The binder covers a helical face of its target, a WXG100 family type VII secretion target from Propionibacteriales, together with a loop near the target's C-terminus. The binder is a 123-residue nanobody, and each chain is numbered sequentially rather than by an antibody scheme. All structures and outcomes here are computed, not measured, so real binding may differ.

Target: MAGARIEDLHALYTTLQRSMQETDTMITNVDASLTQANEEWQSAGAAQFNESWVQFKQTLTNLCQAFAGAGTDVAFQHNKFAEGAKEQDKHPVLSPLTSPR

Starting binder: EVQLLESGGGEVQPGGSLRLSCAASGFTLSKFYMSWYRQAPGKQREWVSTIDDNGDIMYAESVKGRFTISRDNAKNTLYLQMSSLRAEDTAVYYCAKIPGYGPGDLDRLKEYWGQGTLVTVKP

Co-folded model of the target and the binder:
Amino acid sequence: MAGARIEDLHALYTTLQRSMQETDTMITNVDASLTQANEEWQSAGAAQFNESWVQFKQTLTNLCQAFAGAGTDVAFQHNKFAEGAKEQDKHPVLSPLTSPR
Amino acid sequence: EVQLLESGGGEVQPGGSLRLSCAASGFTLSKFYMSWYRQAPGKQREWVSTIDDNGDIMYAESVKGRFTISRDNAKNTLYLQMSSLRAEDTAVYYCAKIPGYGPGDLDRLKEYWGQGTLVTVKP
């Protein structure tokens, strides 16, 4: 019963892939900035922040993985709709996503 | 402990065939998206094929019609039957468990990769 515009699934896939990549970049940027700060920042507050960042980084890693899983689901739906409509020439197969984290 | 162990790689002539195997331990592979990837020297890792938890199968355009993914649930093993091999298929082939659904099931989000098995198609 339910249908979808194949182009919309492709656009959603692209958005999920970009969101995954942006989350990965966010982790990299904070790690770099924290590494620089830690050269001189040696208080009890610094120690606490560094420990807390380990936990928060795990949350962001889970988010990267969630974007990958969602993108994979959307990719496969896209591919199935294109095949069912016999429009594979117009809508090339989308690859699953894997997380950079 | 989760492990994925690939085997079956080797040298083959153009037009030849090979069957790759991936023995999984530490999880039930039929519950997850299981994939083959490959990486040629100096290139990025490339998706080859996936079988989902319902048994639905997808292939990359470059291998469709030549490669067949399958699994044996009793042996907890994933397979890739490769035929009509070409020089461009030369790569290290990796077995992977990849994420398949969004958040809410952390076990489904974890990725696992094997060590790879080398396939060389002679010139």

On the target, the helix presents small residues such as Ala66 and Gly69, followed by acidic Asp73, aromatic Phe76 and basic Lys80. The loop offers Val93 through Ser99. Each mutant carries replacements in the binder and is ranked against the parent, meaning the best design so far.

## Mutant 1

Q: Gly100 and Gly102 in CDR3 graze target Gly69 and Asp73. With Gly100Tyr + Gly102Trp, does the binder hold on any differently?

A: Yes, its predicted hold is far weaker, and the parent stays. No reliable pose emerges. Two large rings may not fit so close to the helix.

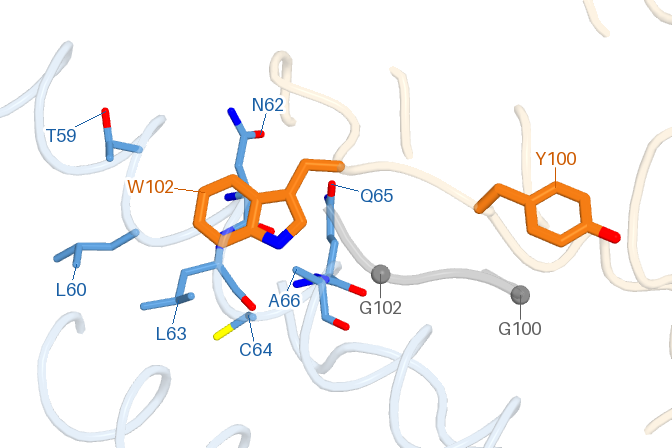
Gly100Tyr + Gly102Trp laid onto the parent's pose, with old side chains gray, new ones orange, and target residues including Asn62, Gln65 and Ala66 blue. Throughout, dashed lines are the polar contacts of just the one model drawn; the discussion ignores those that don't recur across predictions.

## Mutant 2

Q: Tyr33 in CDR1 rests on target Thr72 and Phe76 and hydrogen-bonds to Asp73, while Leu109 in CDR3 lies against target Gln65 and Ala66. Is the effect of Tyr33Thr + Leu109Val on affinity positive, negative or null?

A: Strongly negative, by prediction. The complex cannot be modelled confidently, but shortening both side chains plausibly removes packing at two points along the helix.

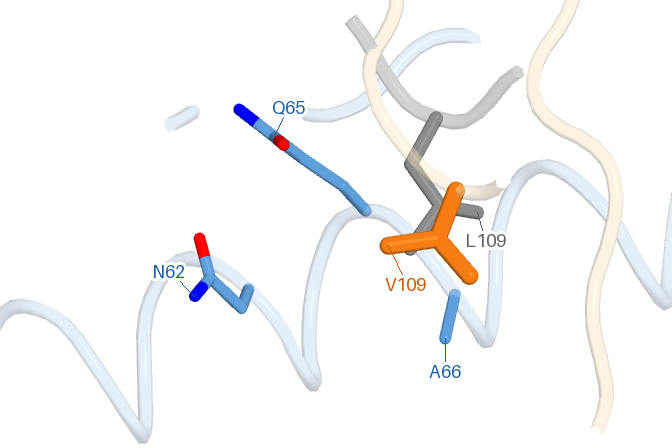
Leu109Val beside target Asn62, Gln65 and Ala66.

## Mutant 3

Q: Thr50 in CDR2 shares target Phe76 with the binder's Tyr33. Is Tyr33Ile + Thr50Ile a poorer binder than the parent?

A: Yes, it is predicted to be much poorer, with no dependable pose. Isoleucine at 50 might crowd the target's ring, though neither replacement is tested alone.

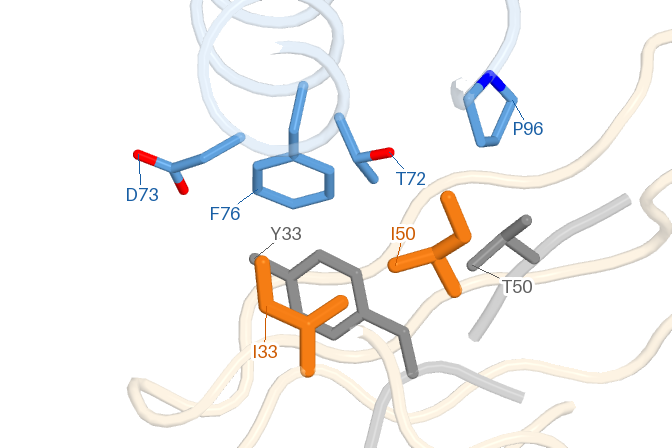
Tyr33Ile + Thr50Ile with target Thr72, Asp73, Phe76 and Pro96.

## Mutant 4

Q: Tyr59 in CDR2 skims target Val93, and Pro99 in CDR3 sits against target Ala68. How does Tyr59Ile + Pro99Tyr change binding?

A: It leaves predicted binding about as is, and the parent stays. Ile59 still skims target Val93, while Tyr99 only brushes target Gly69. The proline's contact appears dispensable here.

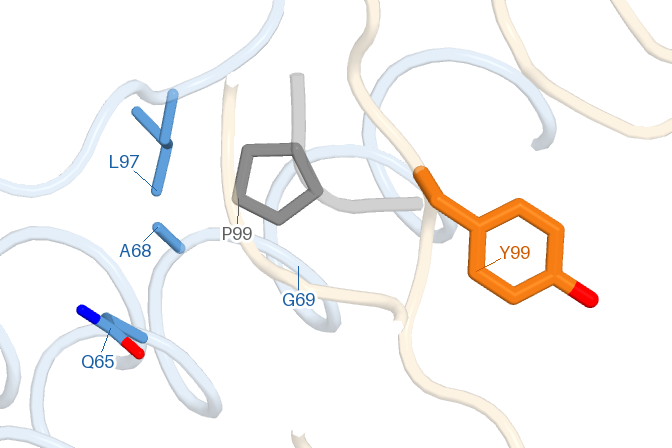
Pro99Tyr among target Gln65, Ala68, Gly69 and Leu97.

## Mutant 5

Q: Ile98 in CDR3 leans on target Pro96, and Tyr33 engages target Thr72, Asp73 and Phe76. Does Tyr33Leu + Ile98Thr compromise recognition?

A: No, modelled recognition is essentially unaffected, though the pair is not kept. Leu33 retains target Phe76, Thr98 makes no lasting contact, and the binder's Tyr101 settles against target Gly69. The Tyr33 hydrogen bond thus seems optional.

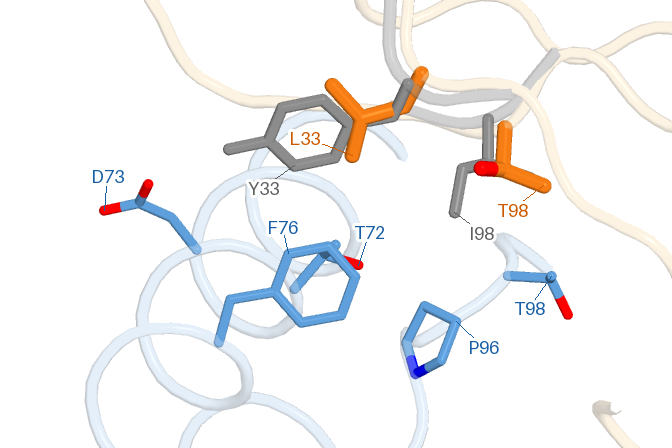
Tyr33Leu + Ile98Thr with target Thr72, Asp73, Phe76, Pro96 and Thr98.

## Mutant 6

Q: In CDR2, Thr50 meets target Phe76 and Asp52 forms a salt bridge with target Lys80. If we swap in Thr50Glu + Asp52Gly, does the hold change?

A: Yes, the binder is expected to lose much of its hold. Its placement is uncertain, but burying a charge beside an aromatic ring while removing a salt bridge is probably costly.

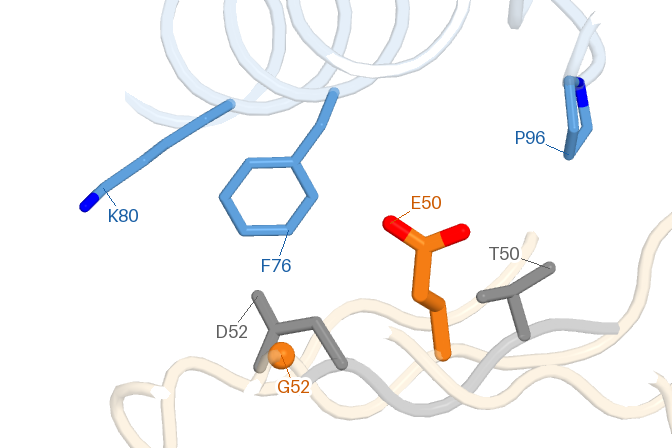
Thr50Glu + Asp52Gly near target Phe76, Lys80 and Pro96.

## Mutant 7

Q: In CDR3, Pro103 just reaches target Ala66, and Asp105 has no stable target partner. What is the effect of Pro103Thr + Asp105Asn on affinity?

A: The predicted effect is positive, and this mutant becomes the parent. Neither new residue touches the target consistently, so the contacts do not explain the gain.

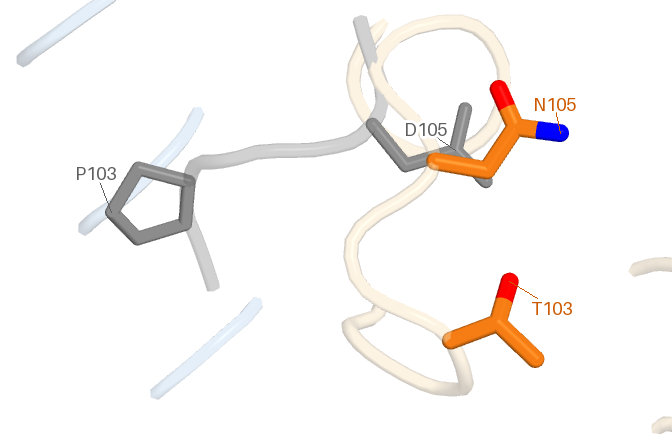
Pro103Thr + Asp105Asn, with the old binder laid onto the new pose and no target residue close enough to draw.

## Mutant 8

Q: Thr50 adjoins target Phe76, and Leu109 covers target Gln65 and Ala66. Is Thr50Leu + Leu109Thr a poorer binder than the new parent?

A: Yes, far poorer in the prediction. Both positions keep their partners, and Leu50 adds target Pro96. Elsewhere, Pro99 gains target Gly69 while Ile98 loses target Thr98. Extra bulk at 50, or a smaller and more polar residue at 109, may spoil the fit.

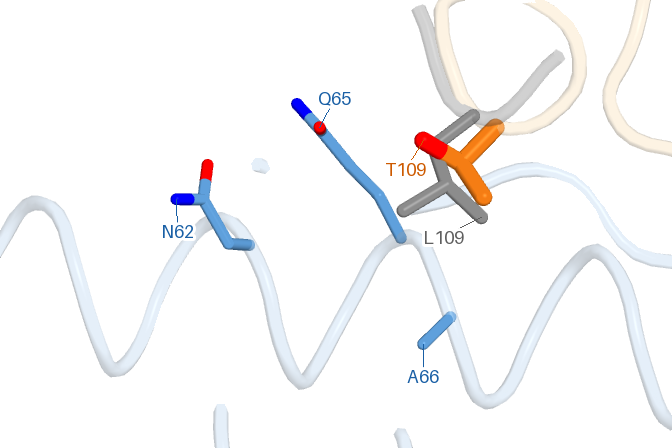
Leu109Thr beside target Asn62, Gln65 and Ala66.

## Mutant 9

Q: Met58 in CDR2 spans target Phe76, Asn79 and Lys80, while Glu111 in CDR3 rests on target Thr98 and hydrogen-bonds to the Ser99 backbone. Does Met58Leu + Glu111Phe compromise recognition?

A: Yes, computed recognition suffers badly, leaving no trustworthy pose. Phenylalanine's side chain cannot make that hydrogen bond, and branched leucine may follow the helix less well than flexible methionine.

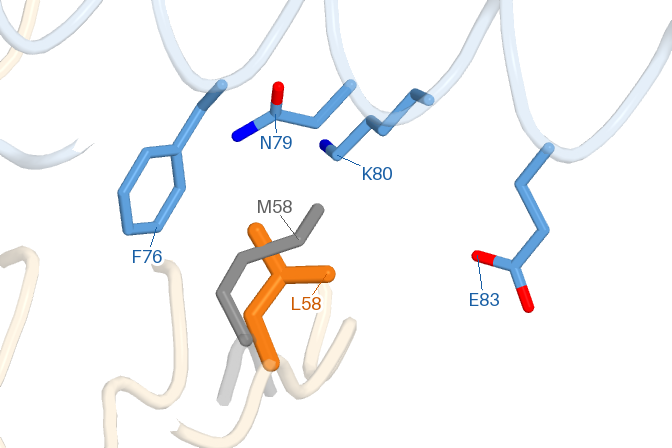
Met58Leu with target Phe76, Asn79, Lys80 and Glu83.

## Mutant 10

Q: Met58 lies across target Phe76, Asn79 and Lys80, and Gly100 grazes target Gly69 and Asp73. What does Met58Phe + Gly100Leu do to binding?

A: It erodes predicted binding. Phe58 keeps the same partners, Leu100 finds no steady one, and the binder's Ile98 slips off target Thr98. Added bulk may disturb how CDR3 sits.

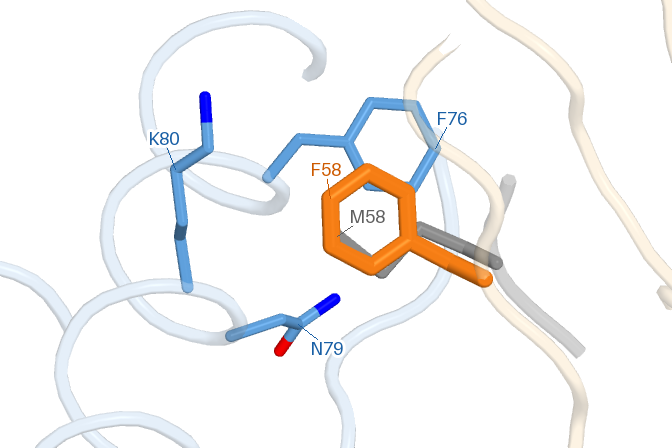
Met58Phe beside target Phe76, Asn79 and Lys80.

## Mutant 11

Q: Met58 reaches along the helix to target Lys80, and Glu111 engages target Thr98 and Ser99. Does Met58Leu + Glu111Asn hold on any differently?

A: Yes, its modelled hold is far weaker. Leu58 misses target Lys80, and Asn111 scarcely reaches the loop. Ile98 also loses target Pro96, and Pro99 loses target Ala68. The shorter side chains may be unable to secure helix and loop together.

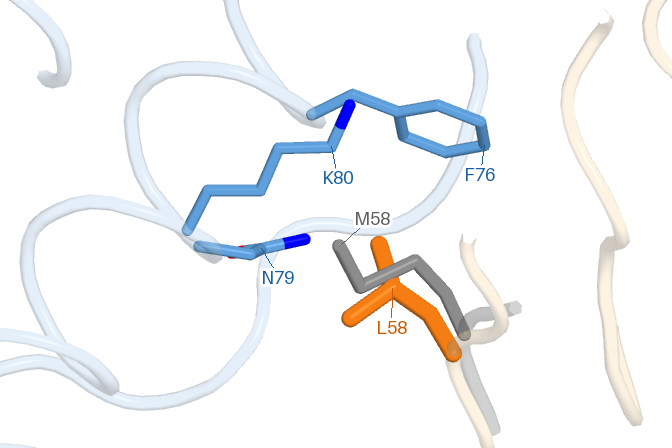
Met58Leu beside target Phe76, Asn79 and Lys80.

## Mutant 12

Q: Gly100 brushes target Gly69 and Asp73. Its neighbour Tyr101 covers target Ala66, Gly69 and Ala70, with a backbone hydrogen bond to Asp73. Is Gly100Glu + Tyr101Trp positive, negative or null for affinity?

A: Negative, as computed. Trp101 keeps most of those contacts and adds a backbone hydrogen bond with target Gly69. However, Glu100 brings a negative charge near target Asp73, making repulsion a likely cause.

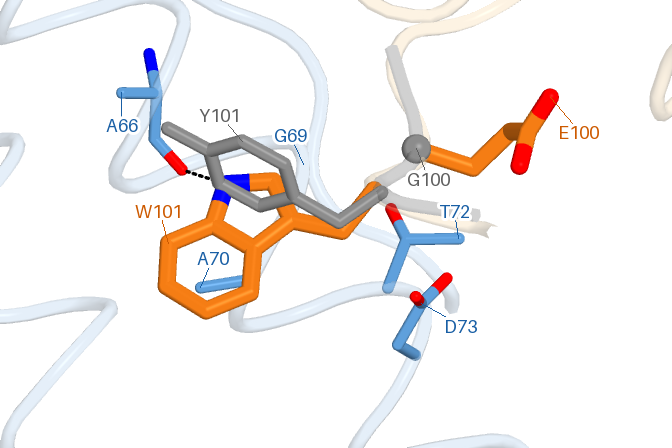
Gly100Glu + Tyr101Trp with target Ala66, Gly69, Ala70, Thr72 and Asp73.

## Mutant 13

Q: Tyr33 contacts target Thr72, Asp73 and Phe76, and Asp56 in CDR2 forms a salt bridge with target Lys80. Is Tyr33Val + Asp56Glu a poorer binder?

A: No, it is predicted to bind better and becomes the parent. Val33 only grazes target Thr72, while Glu56 keeps the bridge and adds target Phe76. Met58 trades target Lys80 for Ala75 and Pro96, and the binder's Asp52 bridge and Tyr101 hydrogen bond disappear. Glutamate's extra length may let it pair with the charge while lying against the ring.

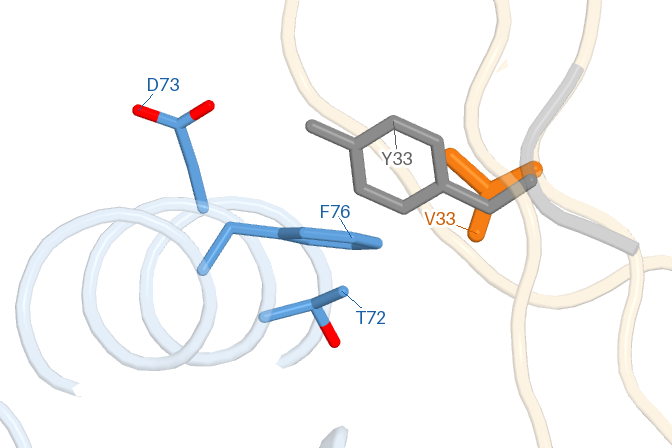
Tyr33Val near target Thr72, Asp73 and Phe76.

## Mutant 14

Q: Asp52 now rests on target Phe76, and Tyr101 on target Gly69 and Ala70. How does Asp52Asn + Tyr101Gly change binding?

A: It boosts predicted binding, and both replacements pass into the parent. Asn52 stays against target Phe76, while Gly101 hardly meets target Gly69. With the salt bridge at 52 already gone, a neutral amide may suit the ring better, though the glycine could also contribute.

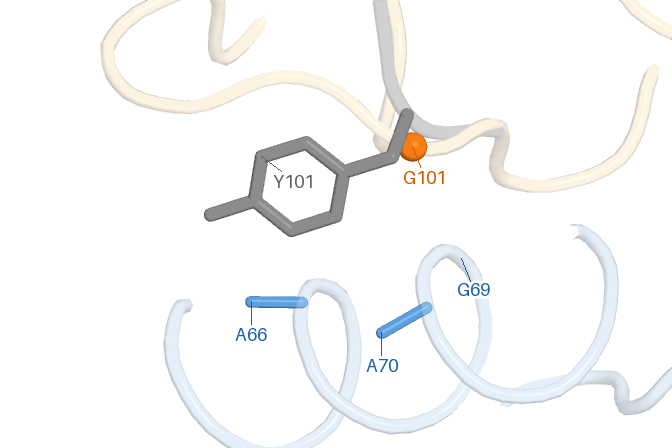
Tyr101Gly beside target Ala66, Gly69 and Ala70.

## Mutant 15

Q: Gly100 and Gly101 both skim target Gly69. Does Gly100Thr + Gly101Asp compromise recognition?

A: No, predicted recognition is about the same, and the parent stays. Both new residues lightly touch target Gly69, and Asp101 also brushes target Ala66 and Ala70. This stretch seems to accept modest side chains.

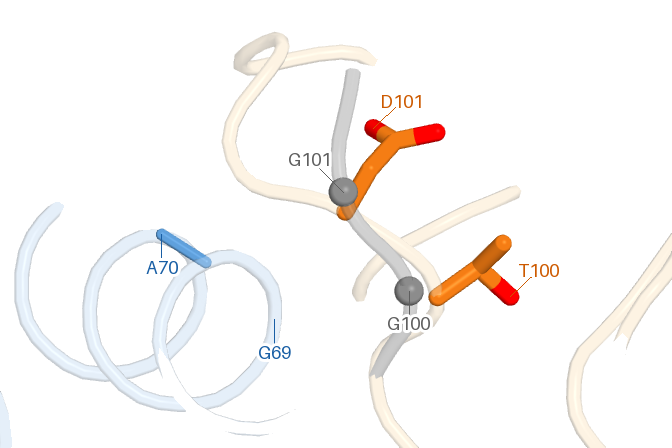
Gly100Thr + Gly101Asp near target Gly69 and Ala70.

## Mutant 16

Q: Ser35 in CDR1 just reaches target Pro96, and Leu109 lies on target Gln65 and Ala66. If we swap in Ser35Arg + Leu109Thr, does the hold change?

A: Yes, the expected hold drops sharply, and no convincing pose remains. Arginine may lack room beside the target loop, and threonine again removes hydrophobic surface at 109.

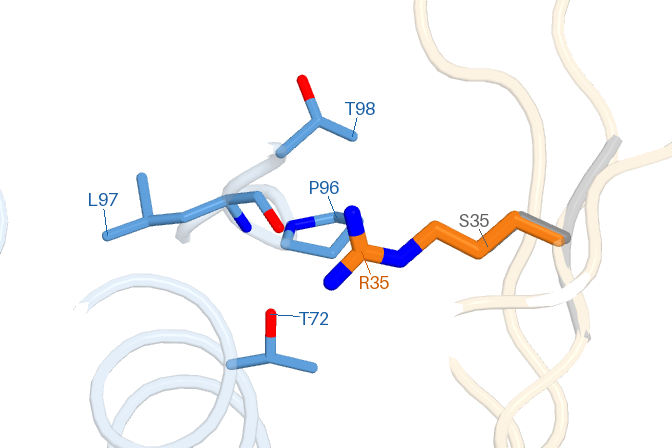
Ser35Arg laid onto the parent's pose, with target Thr72, Pro96, Leu97 and Thr98.

## Mutant 17

Q: Ile57 in CDR2 grazes target Phe76, while Glu111 engages target Thr98 and the Ser99 backbone. Which way does Ile57Val + Glu111Thr move affinity, if at all?

A: Predicted affinity falls. Val57 behaves much as before, but Thr111 loses the packing and hydrogen bond, and Leu109 leaves target Ala66. Threonine is probably too short to anchor the loop.

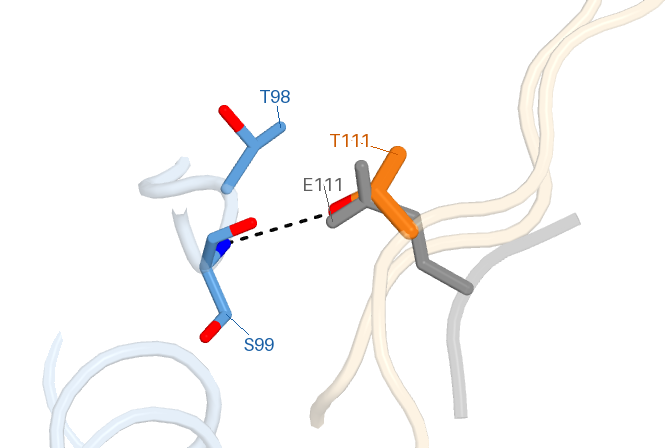
Glu111Thr beside target Thr98 and Ser99.

## Mutant 18

Q: Asn52 and Glu56 both meet target Phe76, and Glu56 pairs with target Lys80. Is Asn52Ile + Glu56Gln a poorer binder than the parent?

A: Yes, it is predicted to be far poorer. Both residues still meet target Phe76, but the salt bridge vanishes, the pose shifts, and Met58 loses target Ala75 and Pro96. The charge pair may keep CDR2 in register, though Ile52 could also displace it.

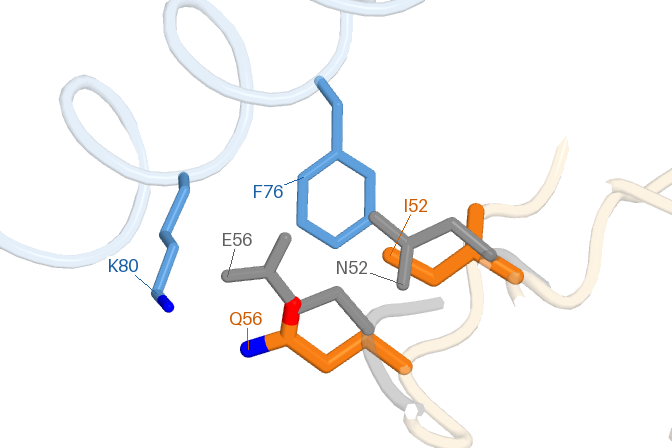
Asn52Ile + Glu56Gln with target Phe76 and Lys80.

## Mutant 19

Q: Ile98 sits against target Pro96 and Thr98, and Pro99 against target Ala68. How does Ile98Leu + Pro99Glu change binding?

A: It weakens modelled binding. Leu98 keeps both partners, and Glu99 moves to target Gly69. Framework Trp113 gains target Thr98, while Met58 loses target Pro96. The contacts give no clear cause, though a charge may suit this small-residue patch poorly.

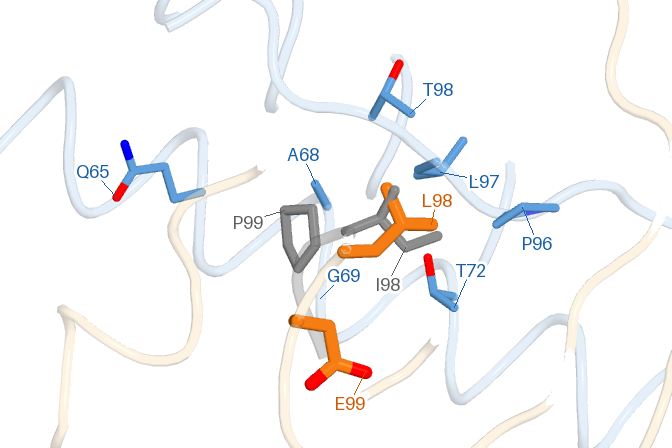
Ile98Leu + Pro99Glu with target residues including Ala68, Gly69, Pro96 and Thr98.

## The best design and what the target favors

Mutant 14 is the best of the series, with predicted binding far better than the start. It carries Tyr33Val + Asp52Asn + Asp56Glu + Tyr101Gly + Pro103Thr + Asp105Asn, and its interface is modelled with confidence.

Final binder: EVQLLESGGGEVQPGGSLRLSCAASGFTLSKFVMSWYRQAPGKQREWVSTINDNGEIMYAESVKGRFTISRDNAKNTLYLQMSSLRAEDTAVYYCAKIPGGGTGNLDRLKEYWGQGTLVTVKP

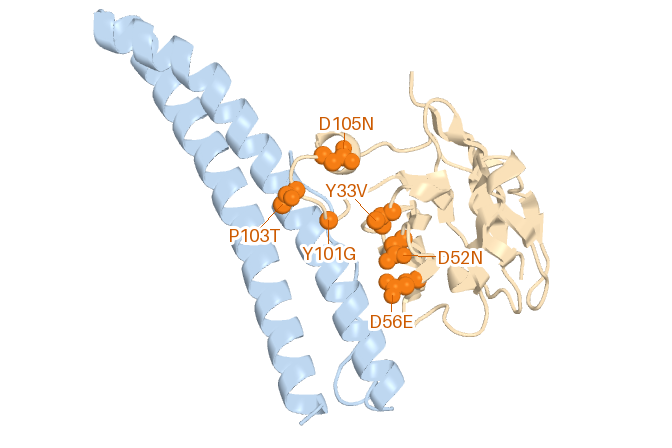
The final complex, with the target pale blue, the binder pale orange, and side chains that differ from the start as orange spheres.

Because replacements come in pairs, preferences at single positions are inferences. Around target Phe76, the predictions favor a close-fitting CDR2: small Thr50, neutral Asn52, flexible Met58, and Glu56 reaching target Lys80 with its negative charge. Further along the helix, hydrophobic Leu109 covers target Gln65 and Ala66, and Leu106 meets target Asn62.

On the target loop, they favor a long hydrogen-bond acceptor, Glu111, for the backbone of target Ser99. Ile98 and the unvaried framework residues Trp47 and Glu61 supply further packing there.

Binder positions 33 and 101 appear to need no aromatic ring. The predictions argue against bulk or charge at 35 and 50, large or acidic residues at 100 near target Asp73, shorter side chains at 109 and 111, and giving up either the methionine at 58 or the charge at 56.